The starting design is a 68-residue minibinder modelled against a DUF695 domain-containing protein from Weeksellaceae. Structures and effects on binding all come from prediction, so they are plausible estimates and not measurements.

Target: MEVKVEFERKILNVDNYPFELLINTDLINDPTKINFNWCWYVELQKFDDDENDHLNLQRLMVEIIQKIIKITDIKITGITLYKNLYEIIFYAKEEDTQKIGGEFAEMPYELEDRENRFIKYHAKRDNDWNNVKLYFDAFTKN

Starting design: KRREKVEIIIFFLEDEDNGDVYIIVIINGIVIVEDDDDVDEYILRTIIFFKNGRLLGVIVEFEYRRRR

Predicted complex (target, then binder):
Amino acid sequence: MEVKVEFERKILNVDNYPFELLINTDLINDPTKINFNWCWYVELQKFDDDENDHLNLQRLMVEIIQKIIKITDIKITGITLYKNLYEIIFYAKEEDTQKIGGEFAEMPYELEDRENRFIKYHAKRDNDWNNVKLYFDAFTKN
Amino acid sequence: KRREKVEIIIFFLEDEDNGDVYIIVIINGIVIVEDDDDVDEYILRTIIFFKNGRLLGVIVEFEYRRRR
């Protein structure tokens, strides 16, 4: 199985801290937004700048994404990093909410608590994709 | 003109004989510089290998491409 996602990258300055944006700008004008009206957030702790910590974080992000795409069709809109907190942002269909919630409820036992990095997840209905509008705006000329 | 992109490609492979799971993650950090008729691409590729959730190795490569 192969998964491919492409992001445009920018670093903003927010309150004198770098705010890194990886945003899938192909989704800005996605005509199917109305069908993916639930915004999901997954928050992961970055512990330090050590190369091993960075690789373990990447592995965890990949495993989370892989577990969700196996059971549902989603739109991965972005990944952000601010003050050592990584956030994966994706949109899902309303009918998939219980499946995704069930998968996240099992993840702490499967992904292993050895890292204690998987902080939290939550979801919010967002028919207009307002939760990522500012991120998309960072890559438009307006 | 300079743009930065990150491409993430993930391969999931399972050994049917013993159930081992291999994950190959390719992360391309891409800098694109457009100048008149030329497009220069600078790619820093990180390839990460996992077996059953354990890191096996990392390869870092640099690639430069020029197109007209």

The binder's first strand runs antiparallel to the target's first strand. Binder residues Glu4, Val6, Ile8, Ile10 and Phe12 form backbone hydrogen bonds with target Arg9, Phe7, Val5, Val3 and Met1, respectively. Other binder strands lie against a target helix bearing Leu55, Gln58, Arg59, Val62 and Gln66.

Each design is compared with the template, the best design so far, which is initially this one. Edited positions always belong to the binder.

## Design 1: positions 3 and 23

Lysine goes in place of Arg3 and valine in place of Ile23, residues that only graze target Glu8 and Val62, respectively. The pair is predicted to be harmless, with no gain, so the template stands. Lys3 forms a salt bridge with target Glu8 and Val23 meets target Gln66, while binder Ile10 loses target Val62. These small changes may cancel.

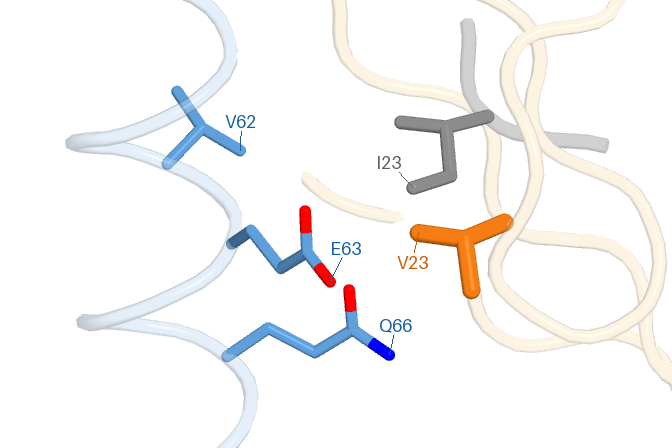
Valine in place of Ile23 near target Val62, Glu63 and Gln66, with the old side chain gray, the new one orange and target residues blue. Throughout, dashed lines are the polar contacts of just the one model drawn; the description keeps to bonds found in a majority of the models.

## Design 2: positions 5, 7, 12 and 23

This design has glutamate in place of Lys5, tyrosine in place of both Glu7 and Phe12, and valine in place of Ile23. In the template, Lys5 rests on target Glu8, Glu7 makes a salt bridge with target Lys4, and Phe12 covers target Met1, Val62 and Gln66. The set is predicted to be harmful and is dropped. No reliable pose emerges. An acid beside target Glu8 and the loss of the salt bridge are both plausible causes.

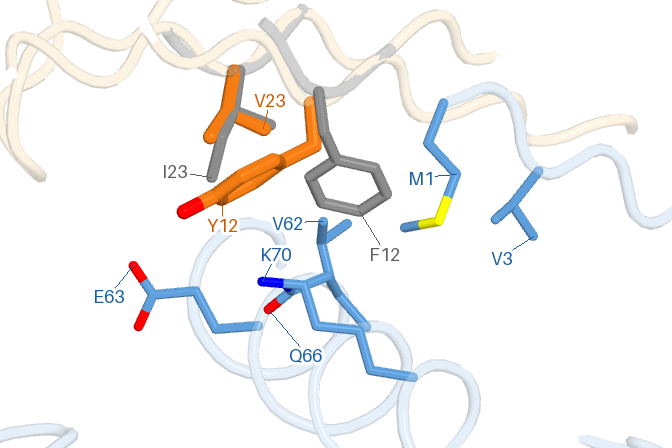
Tyrosine in place of Phe12 and valine in place of Ile23, overlaid on the template's pose near target Met1, Val62 and Gln66.

## Design 3: positions 5 and 7

Aspartate in place of Lys5 accompanies tyrosine in place of Glu7, changing the neighbours of target Glu8 and Lys4. This too is predicted to be harmful, and the binder cannot be placed with confidence. Edits at these two positions are therefore enough for a predicted loss. Asp5 may be repelled by target Glu6 and Glu8, and Tyr7 offers target Lys4 no opposing charge.

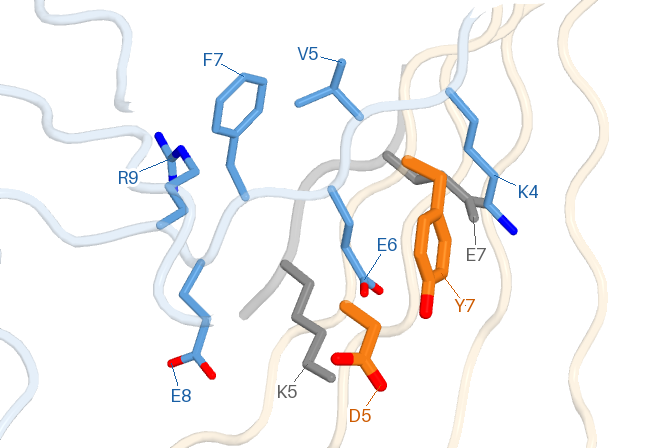
Aspartate in place of Lys5 and tyrosine in place of Glu7, overlaid on the template's pose beside target Lys4, Glu6 and Glu8.

## Design 4: positions 3, 4, 12 and 50

The edits are methionine in place of Arg3, alanine in place of Glu4, glutamine in place of Phe12 and glutamate in place of Phe50. Glu4 has a salt bridge to target Arg9, and the two phenylalanines lie on the helix, Phe50 against target Arg59. The combination is predicted to be harmful and yields no dependable pose. Removing two aromatic rings and the polar partner of Arg9 together may cost too much.

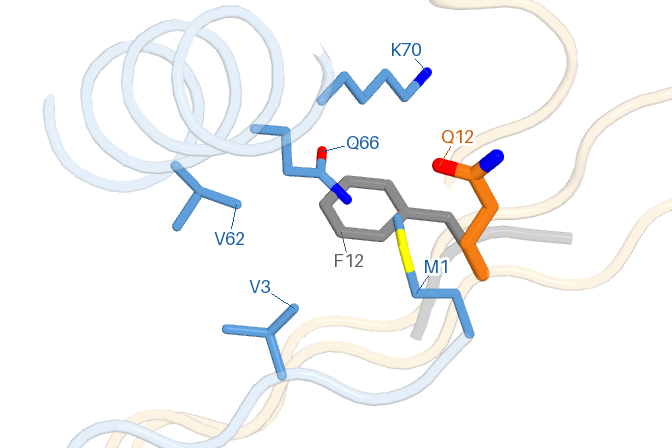
Glutamine in place of Phe12, with target Met1, Val3, Val62 and Gln66.

## Design 5: positions 5 and 53

Glutamine in place of Lys5 removes the positive charge next to target Glu8. Serine in place of Gly53 alters a loop residue whose backbone hydrogen-bonds to target Arg59. These edits are predicted to be harmful, leaving the pose uncertain and the template unchanged. Glycine permits backbone angles that other residues resist, so the loop may be strained, although the glutamine could also be responsible.

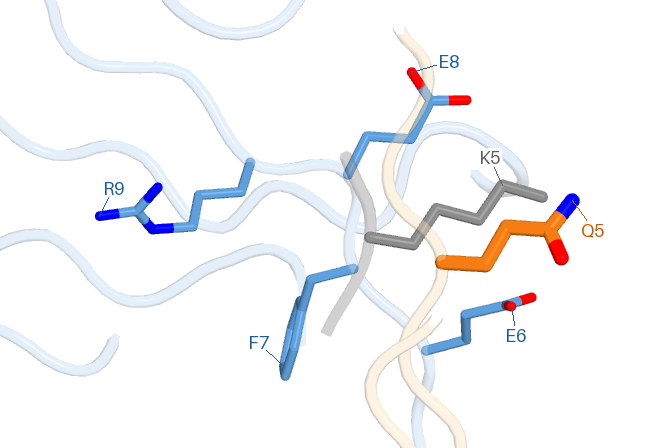
Glutamine in place of Lys5, overlaid on the template's pose near target Glu6 and Glu8.

## Design 6: positions 9 and 23

Methionine in place of Ile9, which lies across target Glu2 and Lys4, is paired with valine in place of Ile23, at the fringe of target Val62. The change is predicted to be neutral and is not kept. Met9 retains only Lys4, Val23 has no lasting contact, and binder Phe12 reaches target Lys70. Position 9 seems to tolerate some reshaping.

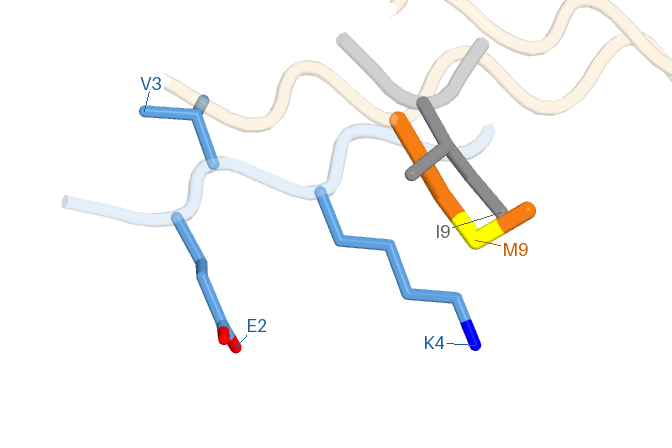
Methionine in place of Ile9, beside target Glu2, Val3 and Lys4.

## Design 7: positions 4, 7, 12 and 53

Here methionine stands in place of Glu4, aspartate in place of Glu7, leucine in place of Phe12 and histidine in place of Gly53. The old residues engage target Arg9, Lys4, Met1 and Arg59, respectively. Together the edits are predicted to be harmful, and no trustworthy pose remains. One salt bridge is removed, the other acid is shortened and the loop loses its glycine; any of these could matter.

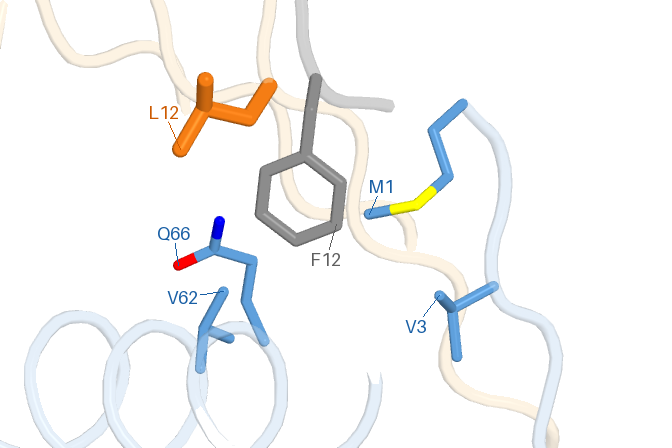
Leucine in place of Phe12, overlaid on the template's pose near target Met1, Val62 and Gln66.

## Design 8: positions 12 and 23

Isoleucine in place of Phe12 removes the ring from target Met1, Val62 and Gln66, and methionine in place of Ile23 lengthens a side chain just within reach of Val62. The result is predicted to be harmless, though no improvement. Ile12 keeps the backbone bond to Met1 and touches Gln66, while Met23 settles on Val62, perhaps compensating. Binder Ile8 and Ile9 lose target Phe7 and Glu2, respectively.

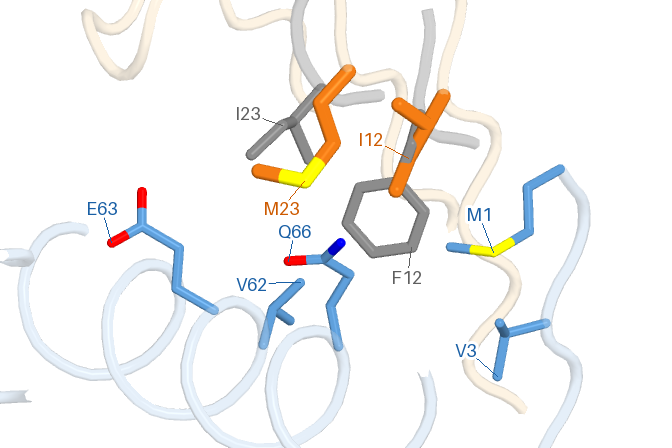
Isoleucine in place of Phe12 and methionine in place of Ile23, with target Met1, Val62 and Gln66.

## Design 9: positions 11 and 12

Methionine goes in place of Phe11, which leans on target Glu2, and alanine in place of Phe12, beside target Met1 and the helix. Losing both rings is predicted to be harmless, and the template stays. Met11 still touches Glu2, while Ala12 keeps only its backbone bond to Met1. That bond apparently suffices here, so the missing ring alone is unlikely to explain the earlier losses.

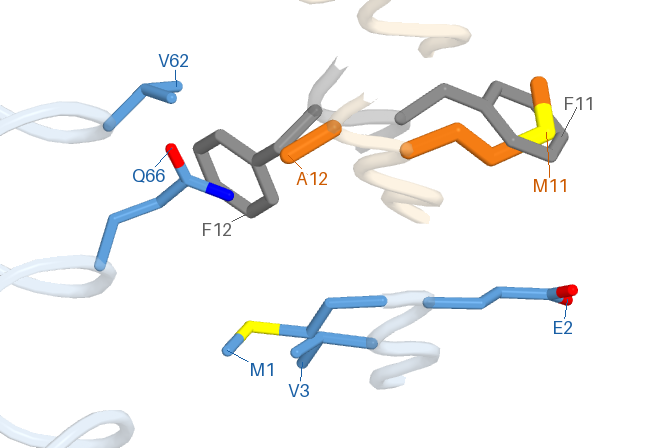
Methionine in place of Phe11 and alanine in place of Phe12, with target Met1, Glu2, Val62 and Gln66.

## Design 10: positions 4 and 11

Glutamine is put in place of both Glu4, the salt-bridge partner of target Arg9, and Phe11, the neighbour of target Glu2. The design is predicted to be neutral and is set aside. Gln4 hydrogen-bonds to Arg9 and Gln11 to Glu2. A neutral polar group can apparently stand in for the acid at position 4, an option that alanine and methionine lack.

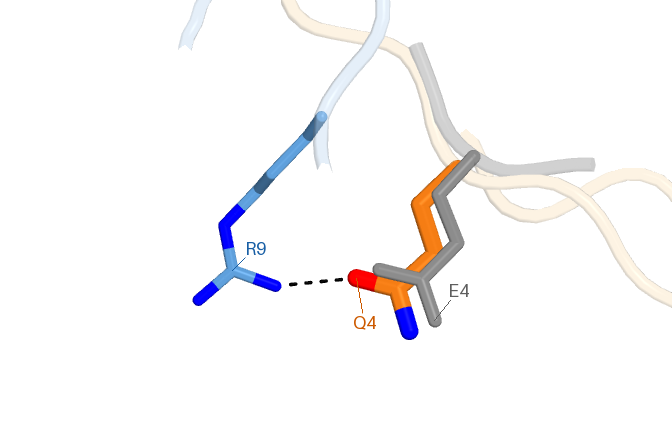
Glutamine in place of Glu4, next to target Arg9.

## Design 11: positions 10 and 50

Phenylalanine in place of Ile10 enlarges a side chain that touches target Val62, and tyrosine in place of Phe50 adds a hydroxyl near target Arg59. The pair is predicted to be helpful and becomes the template. Phe10 spreads over target Val3, Val62, Ile65, Gln66 and Ile69, while Tyr50 stays on Arg59 and binder Val58 loses target Leu55. Filling the largely nonpolar space between strand and helix is an attractive explanation, but neither edit is tested alone.

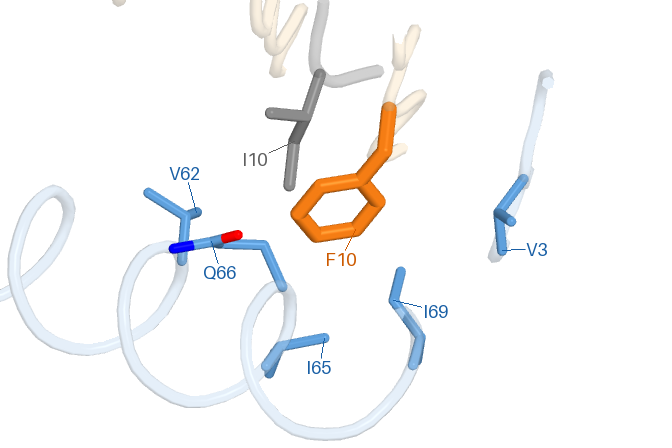
Phenylalanine in place of Ile10, among target Val3, Val62, Ile65, Gln66 and Ile69.

## Design 12: positions 9, 10, 11 and 64

Valine goes in place of Ile9, isoleucine in place of both Phe10 and Phe11, and phenylalanine in place of Tyr64. Ile9 and Phe11 touch target Glu2, Phe10 lies between strand and helix, and Tyr64 has no regular target contact. The set is predicted to be harmless but is not adopted. Ile10 packs only against target Gln66, Val9 keeps target Glu2 and Lys4, and Ile11 grazes target Met1 and Glu2. A new salt bridge from binder Lys5 to target Glu8 may offset the lost packing, but the result cautions against crediting Phe10 alone for the previous gain.

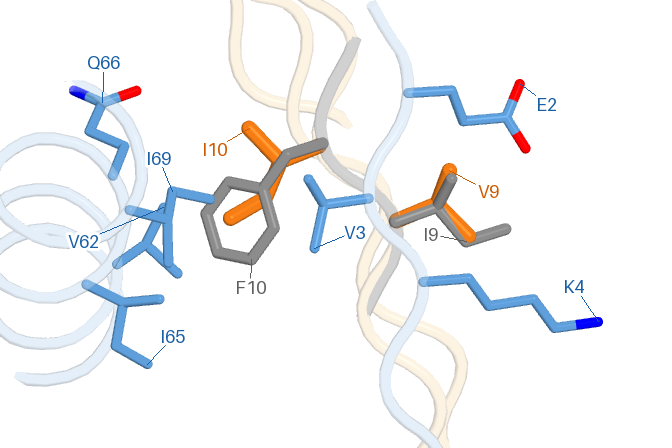
Valine in place of Ile9 and isoleucine in place of Phe10, with target Glu2, Lys4, Val62 and Gln66.

## Design 13: positions 8 and 11

Leucine in place of Ile8 reshapes the side chain on target Phe7, and lysine in place of Phe11 brings a positive charge toward target Glu2. These edits are predicted to be helpful, and both are carried forward. Each keeps its predecessor's contacts; elsewhere, binder Ile27 gains target Val62 and Tyr50 hydrogen-bonds to target Glu63. Lysine may suit its acidic neighbour, although no salt bridge appears, or the binder may sit better on the helix.

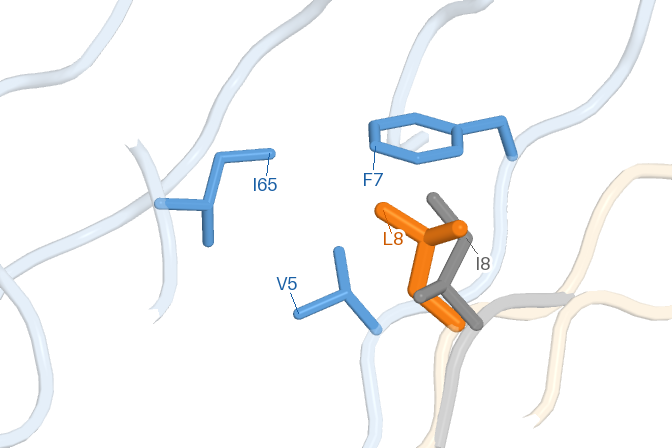
Leucine in place of Ile8, with target Val5, Phe7 and Ile65.

## Design 14: positions 23 and 56

Valine is placed in two positions: in place of Ile23, which now rests on target Gln66, and in place of Leu56, which has no persistent target contact. The trimming is predicted to be neutral, so the template is retained. Val23 only brushes Gln66 and Val56 stays clear of the target, suggesting that both are peripheral.

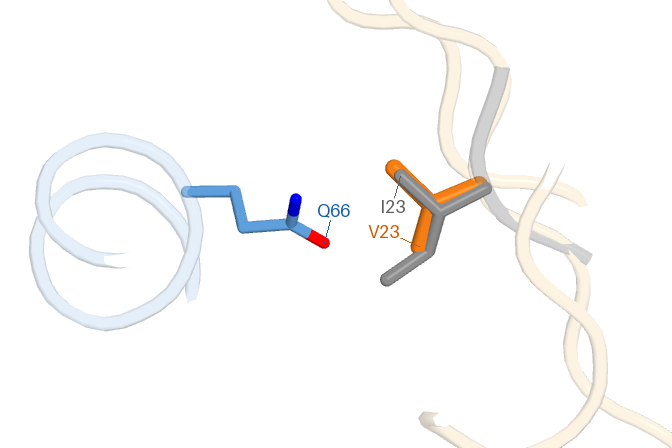
Valine in place of Ile23, near target Gln66.

## Design 15: positions 5, 23, 41 and 55

This design has valine in place of both Lys5 and Ile23, isoleucine in place of Glu41 and phenylalanine in place of binder Leu55. Lys5 now forms a salt bridge with target Glu8, Ile23 meets target Gln66, Glu41 has no steady contact, and Leu55 skims target Arg59. The combination is predicted to be helpful and becomes the template.

Val5 lies against target Glu6 and Phe55 against Arg59, while Val23 grazes Gln66 and Ile41 remains off the interface. Valine and isoleucine favor strands and may steady the binder's sheet, and an aromatic ring suits arginine. The credit cannot be divided, but position 5 evidently needs no positive charge in this setting.

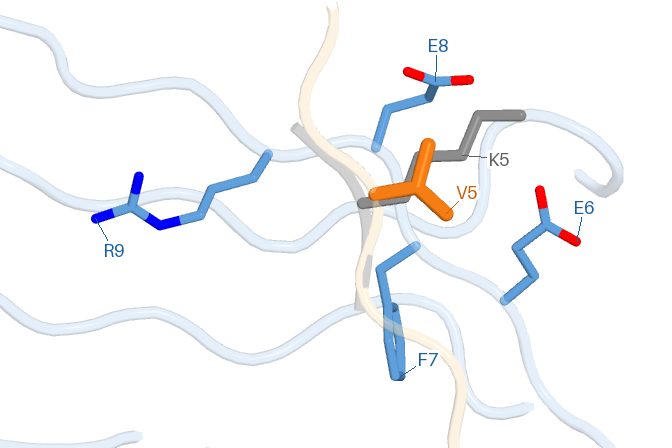
Valine in place of Lys5, with target Glu6, Phe7, Glu8 and Arg9.

## Design 16: positions 10 and 12

Methionine goes in place of Phe10, which contacts target Val62, Ile65, Gln66 and Ile69, and lysine in place of Phe12, which contacts target Met1, Gln66, Ile69 and Lys70. The pair is predicted to be very harmful, with no credible pose, and is discarded. Each ring has been replaced before without penalty. Losing both, or putting a positive charge near Lys70 and a nonpolar patch, may be the difference.

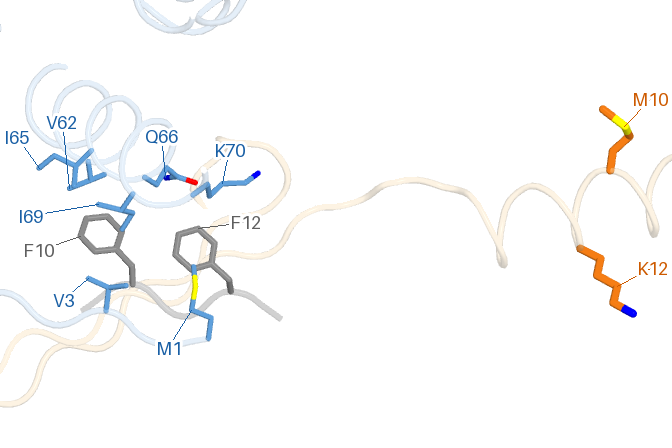
Methionine in place of Phe10 and lysine in place of Phe12, overlaid on the template's pose near target Val62, Ile69 and Lys70.

## Design 17: positions 3, 6, 7 and 12

The edits are lysine in place of Arg3, phenylalanine in place of Val6, aspartate in place of Glu7 and leucine in place of Phe12. Arg3 and Glu7 form salt bridges with target Glu8 and Lys4, Val6 nestles against target Phe7 and Leu22, and Phe12 spans target Met1 and the helix. This set is predicted to be strongly harmful and leaves the pose unresolved. Phe6 may crowd the strand pairing, or Asp7 may fall short of Lys4. Asp7 and Leu12 also occur together in design 7, so neither can be singled out.

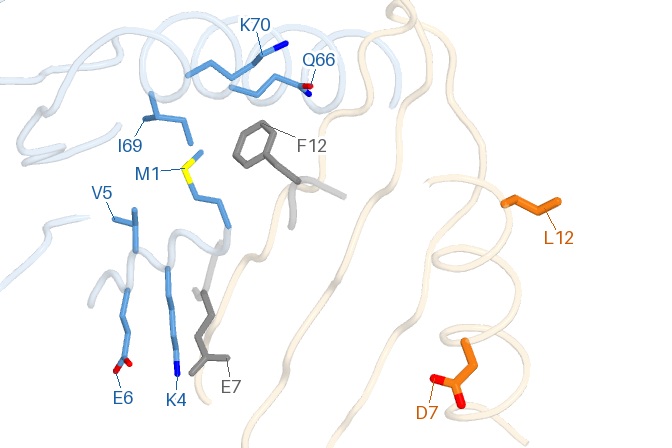
Aspartate in place of Glu7 and leucine in place of Phe12, overlaid on the template's pose near target Met1, Lys4, Glu6 and Ile69.

## What the target wants

The best overall is design 15, with a confidently modelled interface and predicted binding far better than the start. It carries Val5, Leu8, Phe10, Lys11, Val23, Ile41, Tyr50 and Phe55.

Final design: KRREVVELIFKFLEDEDNGDVYVIVIINGIVIVEDDDDVDIYILRTIIFYKNGRFLGVIVEFEYRRRR

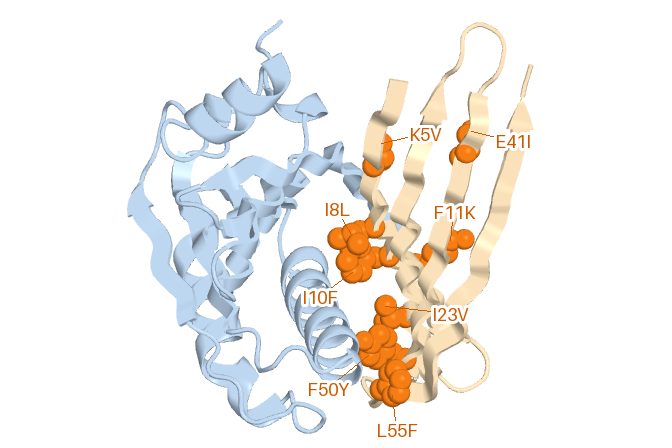
The final complex, with the target pale blue, the binder pale orange and side chains that differ from the start as orange spheres.

The predictions favor a binder that extends the target's sheet through backbone bonds at positions 4, 6, 8, 10 and 12. Aliphatic residues at binder positions 6 and 8 suit target Phe7, and phenylalanines at 10 and 12 cover the helix around target Gln66 and Ile69, although some smaller nonpolar residues are tolerated. Binder Val25 and Ile27 cover target Val62, while Tyr50 and Phe55 meet target Glu63 and Arg59.

Along the strand, the predictions favor glutamate or glutamine at position 4 for target Arg9, glutamate at 7 for target Lys4, and a basic residue at 3 for target Glu8. Valine serves well at 5, and positions 9, 11 and 23 are permissive.

They argue against acids at 5, nonpolar residues at 4, bulk at 6, polar or charged side chains at 12, and replacing Glu7 or Gly53. Each warning rests on designs with several edits, so it marks a risk and not an established cause.